# Editing an antibody Fv against a RelE/ParE family toxin

The target is a type II toxin-antitoxin system RelE/ParE family toxin from Aurantimicrobium.

Target sequence: MTTTIPWIFYVSEVGRPVVQREIEKLKLDRYELVVFERVLLRLEAQDSTWHDSTYLGREIWEARIRLINRQVRVLYSMELEERIHLALLAAVKKTQKVPQQWITLALARRSSWRSRMDERD

Starting heavy (HC) and light (LC) chains, each numbered sequentially: VH: EVKLEESGGGLVQAGGSMKLSCVASGFTLSKYAMNWVRQSPEKGLEWVAEIWADDKGAATHYAESVKGRFSISRDDSRSTVYLQMNNLRAEDTGIYYCTRALRKSQPLLGYWGQGTSVTVSS VL: DIVLTQSPASLAVSPGQRATISCRPSESLLGGIAGYFNWFQQKPGQPPKLLIYARLILASGVPARFTGSGSGTDFSLNIHPMEEDDIAMYFCQQRYSDISTFGGGTKLEIK

Structure prediction before any mutation:
Amino acid sequence: MTTTIPWIFYVSEVGRPVVQREIEKLKLDRYELVVFERVLLRLEAQDSTWHDSTYLGREIWEARIRLINRQVRVLYSMELEERIHLALLAAVKKTQKVPQQWITLALARRSSWRSRMDERD
Amino acid sequence: EVKLEESGGGLVQAGGSMKLSCVASGFTLSKYAMNWVRQSPEKGLEWVAEIWADDKGAATHYAESVKGRFSISRDDSRSTVYLQMNNLRAEDTGIYYCTRALRKSQPLLGYWGQGTSVTVSS
Amino acid sequence: DIVLTQSPASLAVSPGQRATISCRPSESLLGGIAGYFNWFQQKPGQPPKLLIYARLILASGVPARFTGSGSGTDFSLNIHPMEEDDIAMYFCQQRYSDISTFGGGTKLEIK
Repeated sequence: MTTTIPWIFYVSEVGRPVVQREIEKLKLDRYELVVFERVLLRLEAQDSTWHDSTYLGREIWEARIRLINRQVRVLYSMELEERIHLALLAAVKKTQKVPQQWITLALARRSSWRSRMDERD
Repeated sequence: EVKLEESGGGLVQAGGSMKLSCVASGFTLSKYAMNWVRQSPEKGLEWVAEIWADDKGAATHYAESVKGRFSISRDDSRSTVYLQMNNLRAEDTGIYYCTRALRKSQPLLGYWGQGTSVTVSS
Repeated sequence: DIVLTQSPASLAVSPGQRATISCRPSESLLGGIAGYFNWFQQKPGQPPKLLIYARLILASGVPARFTGSGSGTDFSLNIHPMEEDDIAMYFCQQRYSDISTFGGGTKLEIK
């Protein structure tokens, strides 16, 4: 038995690691990577505070990574059958409100992921 | 059941060419990324090449050690993946495995064939 | 390419005891948790078998005595309790982007 719910990062239907590439484009320095990792690890361990994540509706959550000079968001879902956090999008938040197009994209990616899980052997 | 059967290995002189085949059954090949991985006593497991699922423009990727010499391809109508190996070197000697992704769009080497042996003599 | 350094190269463990195998990537994998980091088991005369994926998740049919852990540049595979069926080679593997690499392997034996 485990209480840890690990991360899996969404890949496209053809296998492109699109969320990993989104994170790479942020060009996080070493300190920023430590902060990023700590937030995701707290969520994995289910040891997070309300400061670490916010529910955005429609089964989409926002992980909140507060860096010195910017705010990073990872939009994710909790996939209960697989017992994972599915990272769906990563971006720098430039406004107070998460853009609707981020939520729309996250929902589309989640739908694509779930359809592939239903097509088992 | 998922089955992968490699063939085409054997003895070849350095500088020569060889084409490996991997016949797939028990699944729709076009929906899955496929890989070649080789193994030798000296270097252990080495990933060689990947071809993504074919929905037009399937991307290919290669280990640096084989780039420019090896070419991965797929013929989904024949349920077969190929590895064309050119300008072979002694260091290419090993057992070559064909692998399928565990699930669609997950880069996990979940299913493996039994391998085909390639020996490159000098 | 990211080099994965496994240690030890060989390990002998008494039945019922704990075996620990380390794998250290040459670069941090997106803060240690974002990559595709996996473990494979290979018994003599057989192809490798996926054991653990996503650092922590057991592949189907793998007993709970296997545990993956780690982040950053330090990953571990633990086997507890050690059983004779666990005699094998073990390899770590990563696929951070479109390039995959394996560790050099660890031979696990009964002491």

All structures and outcomes here are computed predictions for the interface, not measurements.

## The LC loops

What happens with LC R95Y, at a CDR-L3 arginine that only grazes the target's Gly15 and Gln20? The edit is predicted to be neutral, so the starting design remains the current lead. The tyrosine finds no lasting contact, and the arginine probably had little to lose.

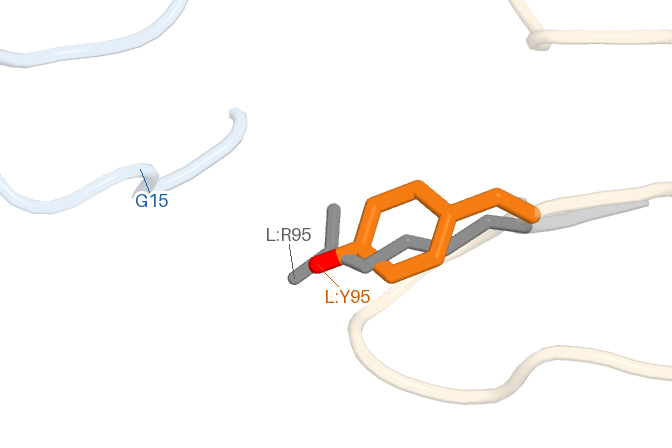
LC R95Y near target Gly15, with the old side chain gray, the new one orange and target residues blue. In every panel, a dashed line is a polar contact in that particular model; a bond that most other predictions lack is treated as absent in the text.

How does LC A34V fare, enlarging a CDR-L1 alanine that rests on target Phe9? It is predicted to be beneficial and becomes the current lead. Valine keeps Phe9 and also reaches target Gln20 and Ile23, while LC Ile57 picks up target Ile8. The two added methyl groups likely fill a mostly nonpolar space that alanine left open.

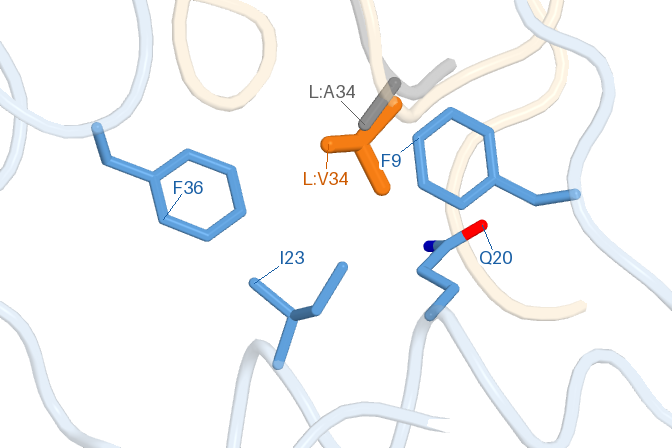
LC A34V with target Phe9, Gln20, Ile23 and Phe36.

What if LC V34I enlarges that residue again, while LC I57D replaces the isoleucine lying against target Pro6 and Ile8? This design is expected to be a far weaker binder and is dropped. No reliable bound arrangement emerges, so its contacts cannot be read. Isoleucine may crowd position 34, or aspartate may bring a charge to a nonpolar patch, but the trial cannot separate the two.

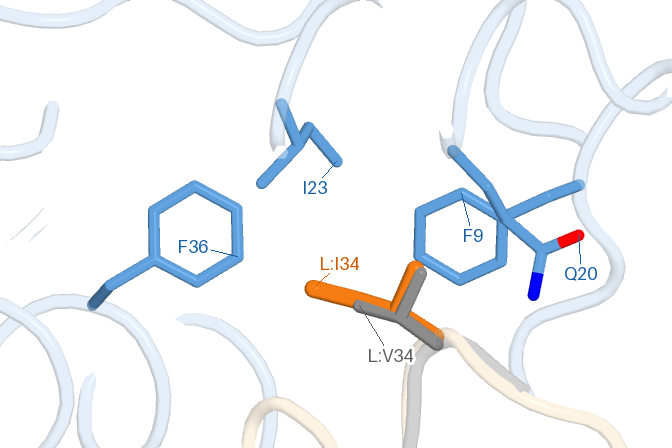
LC V34I with target Phe9, Gln20, Ile23 and Phe36.

## The CDR-H2 loop

What does HC W52G do, removing a tryptophan that covers target Val14, Gly15 and Arg16? The predicted effect is neutral, and the current lead stays. Glycine holds no steady contact with this target loop, which suggests that the large ring brought little net benefit.

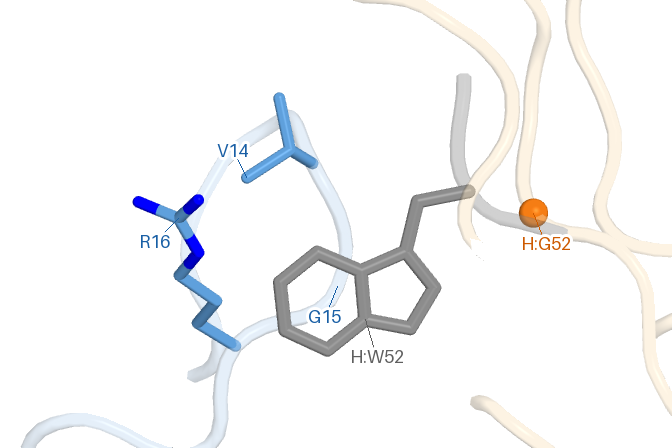
HC W52G with target Val14, Gly15 and Arg16.

And if HC W52L puts leucine in place of the same tryptophan? The result is expected to be a stronger binder, and it takes over as the current lead. Leucine sits against target Gly15 and Arg16, and LC Leu30 gains target Leu33. A medium side chain may supply the packing that glycine lacks while fitting more easily than tryptophan.

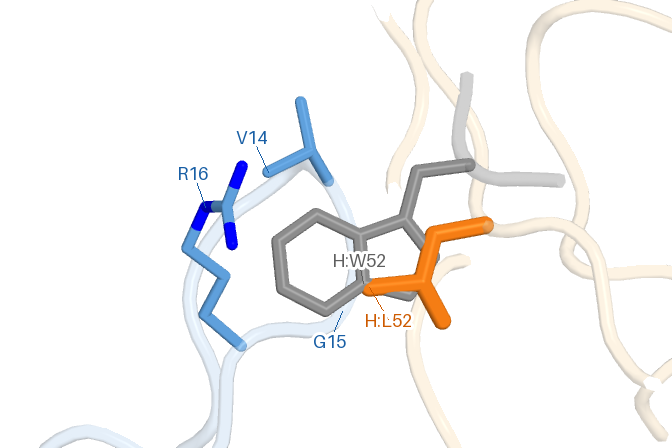
HC W52L with target Val14, Gly15 and Arg16.

## CDR-L1 and CDR-L2

Does LC G31S change anything, given that the glycine only brushes target Glu37? It is predicted to be neutral and is not kept. Serine could donate a hydrogen bond to a glutamate, but here it settles on no target partner.

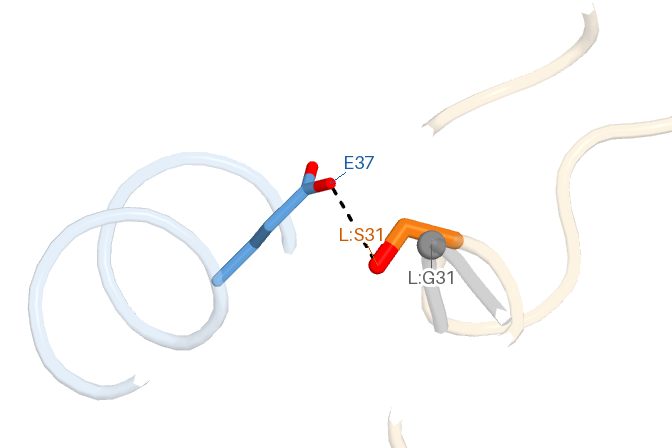
LC G31S near target Glu37.

What about LC G31A, at that same glycine by target Glu37? This edit also comes out neutral in the prediction, leaving the current lead in place. Alanine makes no persistent contact, and LC Tyr53 loses target Ile8. Position 31 seems to lie at the margin, where small side chains are interchangeable.

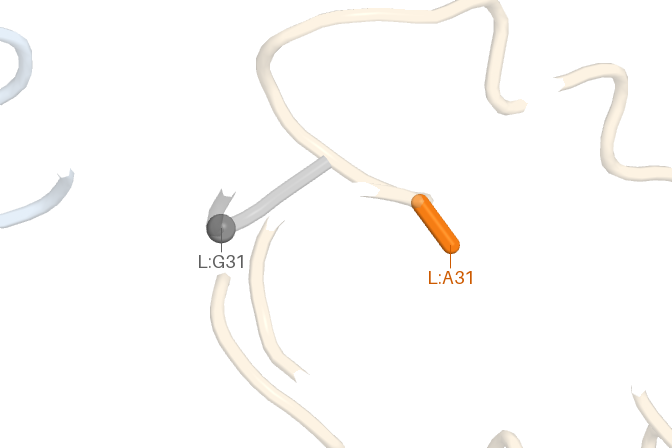
LC G31A, with the old binder laid onto the new pose and no target residue close enough to draw.

What follows from LC R55Y, which replaces the arginine in a salt bridge with target Glu44? The edit is predicted to be strongly deleterious and is discarded. Tyrosine still hydrogen-bonds to Glu44 and lies against it. LC Leu30 and Leu56 gain target Phe36 and Thr4, respectively, but LC Tyr53 and Ile57 both lose target Ile8. A neutral hydroxyl is probably a poor substitute for the charge pair, and the shifted packing may add to the cost.

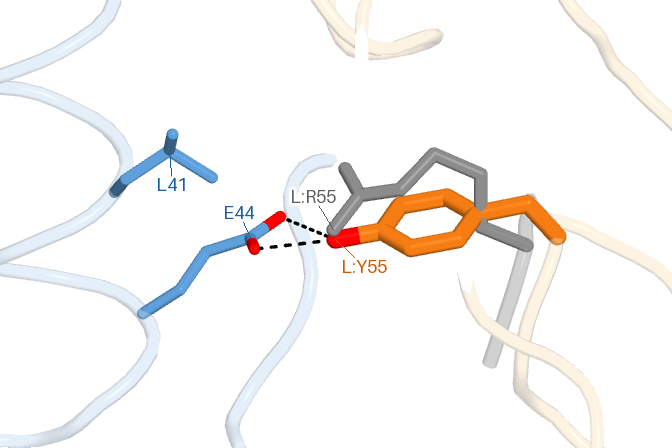
LC R55Y with target Leu41 and Glu44.

What happens when LC V34A restores alanine where valine meets target Phe9, Gln20 and Ile23? A weaker binder is expected, so valine stays. Alanine touches only Phe9, though it forms a backbone hydrogen bond there. Other contacts rearrange: LC Ile33 loses target Phe9 and Leu41, and HC Ala53 loses its backbone bond to target Val14. The reversal supports the idea that valine's extra bulk helps seat the binder.

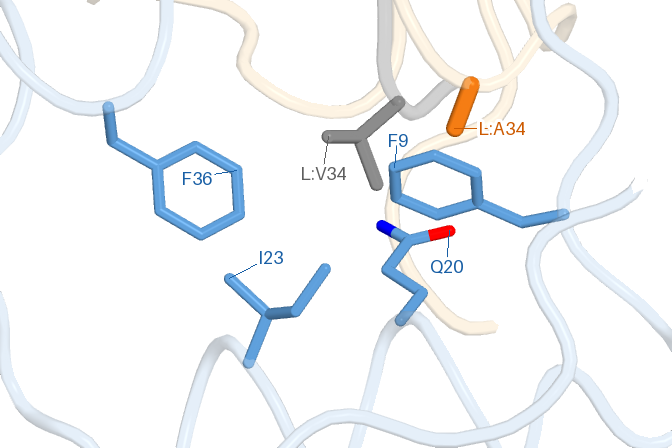
LC V34A with target Phe9, Gln20, Ile23 and Phe36.

## CDR-H3 and CDR-H2

How does HC R103L affect a site where arginine lies on target Met117 and hydrogen-bonds to its backbone? The prediction is neutral, and arginine is retained. Leucine gives up the hydrogen bond but keeps the packing, so a positive charge appears unnecessary here.

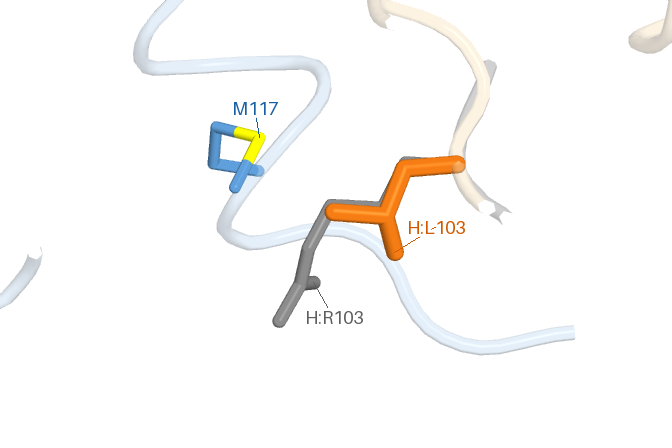
HC R103L with target Met117.

What comes of HC A53V, where alanine both touches target Val14 and shares a backbone hydrogen bond with it? Predicted to be beneficial, this edit joins the current lead. Valine preserves both interactions. Elsewhere, HC Lys31 forms a salt bridge with target Glu119 and LC Ser97 gains a backbone hydrogen bond to target Glu24, while a few packing contacts fade. Valine may fit more snugly against Val14, although the local contacts alone do not explain the gain.

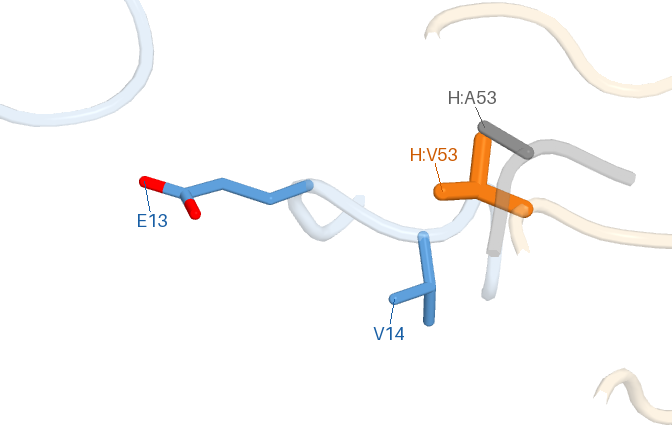
HC A53V with target Glu13 and Val14.

## CDR-L3 and the HC loops

What is the effect of LC S97N, when the serine hydrogen-bonds to target Glu24 through both backbone and side chain? Alone it is predicted to be neutral, and it is not adopted. Asparagine keeps only the backbone bond, suggesting that the serine hydroxyl adds little.

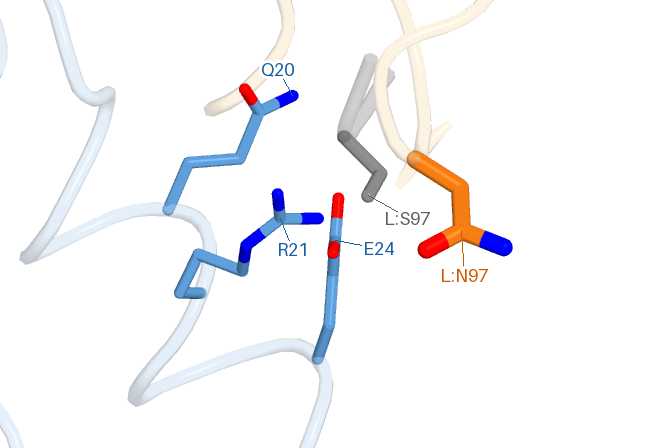
LC S97N with target Gln20, Arg21 and Glu24.

What if that edit beside target Glu24, LC S97N, comes with HC A33V, at a CDR-H1 alanine with no steady target contact? The pair is expected to give a stronger binder, and both edits enter the current lead. HC Val33 lightly touches target Val14 and Gly15, LC Asn97 now only skims Glu24, and the salt bridge from HC Lys31 disappears. Since S97N alone was neutral, A33V is the likelier source of the gain, though it was never tried by itself. Such faint contacts leave the mechanism unclear.

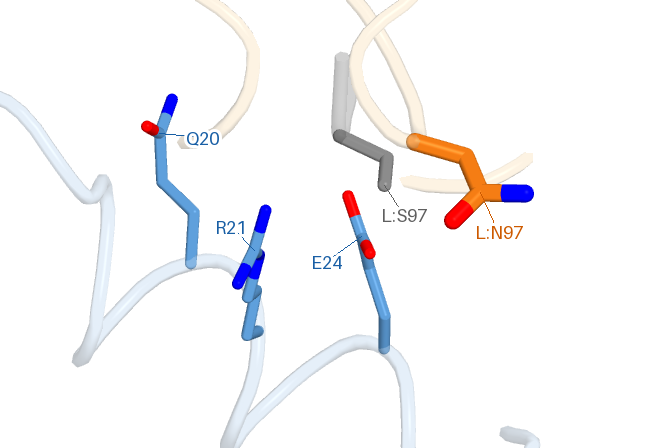
LC S97N, from the paired edit, with target Gln20, Arg21 and Glu24.

How does LC D98Y fare, replacing an aspartate that forms a salt bridge with target Arg21? The trade is predicted to be neutral, so aspartate remains. Tyrosine rests on target Pro17 instead, HC Phe27 reaches target Asp121, and HC Ser105 moves from target Trp113 to Glu13. The new contacts may offset the lost charge pair.

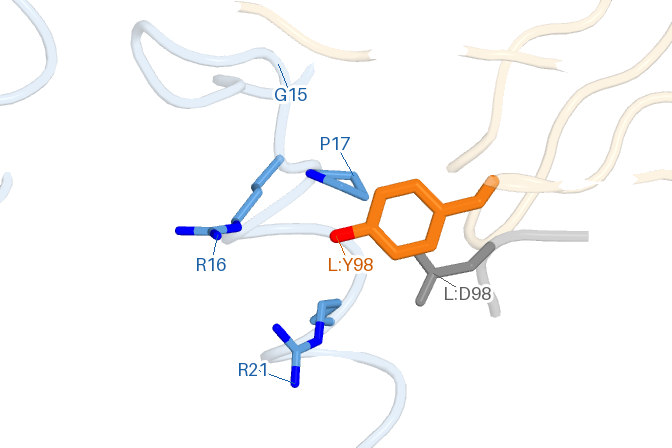
LC D98Y with target Gly15, Arg16, Pro17 and Arg21.

What do HC L52I and HC V53F do together, where leucine touches target Gly15 and valine packs and backbone-bonds with target Val14? They are predicted to be severely deleterious, and neither is kept. Isoleucine contacts Val14 and Gly15, and phenylalanine still touches Val14, but the backbone bond is gone and HC Asp55 loses Val14 too. The bulky ring or the branching of isoleucine may push the two loops out of register. Neither edit can be blamed alone.

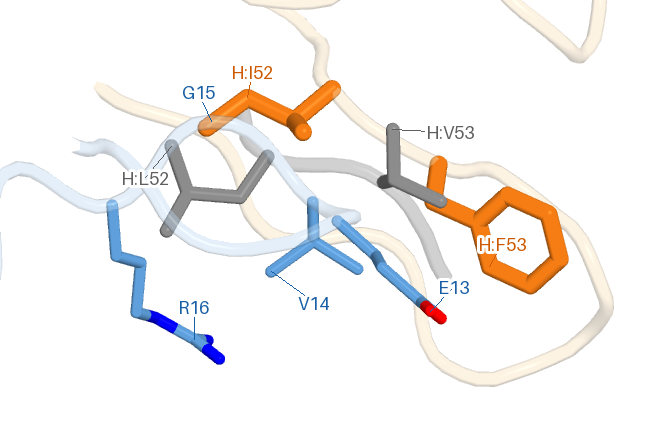
HC L52I and V53F with target Glu13, Val14, Gly15 and Arg16.

What about LC R95Q with LC Y96W, where arginine grazes target Pro17 and Gln20 and tyrosine lies on target Glu24? The combination is predicted to be neutral, and the current lead stands. Glutamine just reaches Gln20, while tryptophan spans Gln20 and Glu24. LC Asn97 gains hydrogen bonds to both, and LC Asp98 meets Pro17. These additions bring no net predicted gain, perhaps because polar groups here bond just as readily with water.

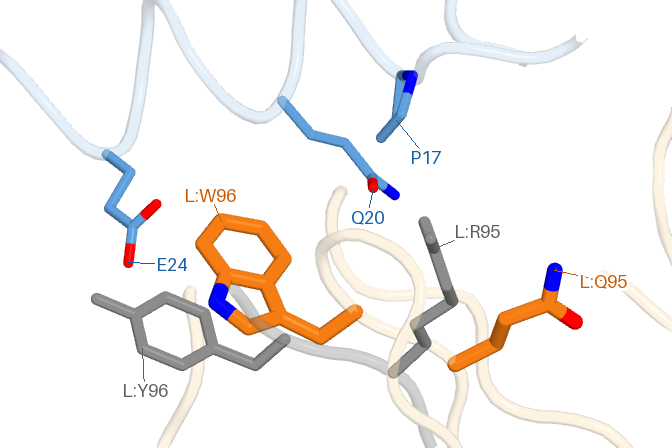
LC R95Q and Y96W with target Pro17, Gln20 and Glu24.

## The interface as a whole

The best design carries HC A33V, W52L and A53V with LC A34V and S97N. It has a confidently modelled interface and is expected to be a far stronger binder than the starting design.

Its sequence: VH: EVKLEESGGGLVQAGGSMKLSCVASGFTLSKYVMNWVRQSPEKGLEWVAEILVDDKGAATHYAESVKGRFSISRDDSRSTVYLQMNNLRAEDTGIYYCTRALRKSQPLLGYWGQGTSVTVSS VL: DIVLTQSPASLAVSPGQRATISCRPSESLLGGIVGYFNWFQQKPGQPPKLLIYARLILASGVPARFTGSGSGTDFSLNIHPMEEDDIAMYFCQQRYNDISTFGGGTKLEIK

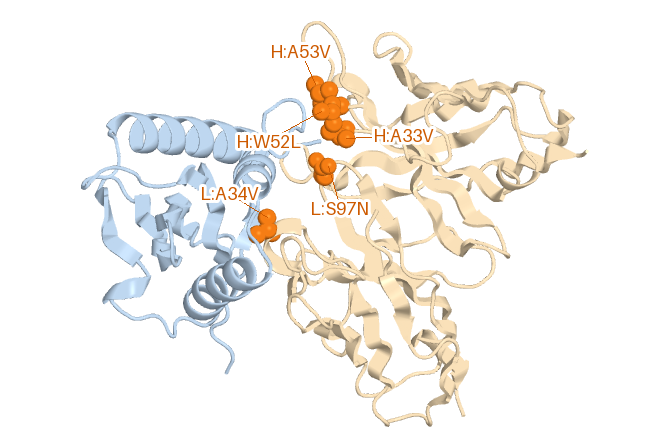
The final complex, with the target pale blue, the binder pale orange and side chains that differ from the start as orange spheres.

What does this target want from a binder? The predictions favor compact nonpolar side chains in two places. One is the patch around target Phe9 and Ile23, met by valine at LC 34, with LC Ile33 extending to target Trp7, Leu40 and Leu41. The other is the target's Val14–Gly15 loop, met by leucine at HC 52, valine at HC 53 with its backbone hydrogen bond intact, and probably valine at HC 33.

They also favor arginine at LC 55, opposite target Glu44, whereas the salt bridge from LC Asp98 appears replaceable. HC Arg100 and Lys104 pair with target Asp121 and Glu119 in the final model, but were not varied. LC 31, LC 95–98 and HC 103 tolerate the substitutions tried.

The predictions argue against shrinking LC 34 to alanine, putting tyrosine at LC 55, combining isoleucine at LC 34 with aspartate at LC 57, and combining isoleucine at HC 52 with phenylalanine at HC 53.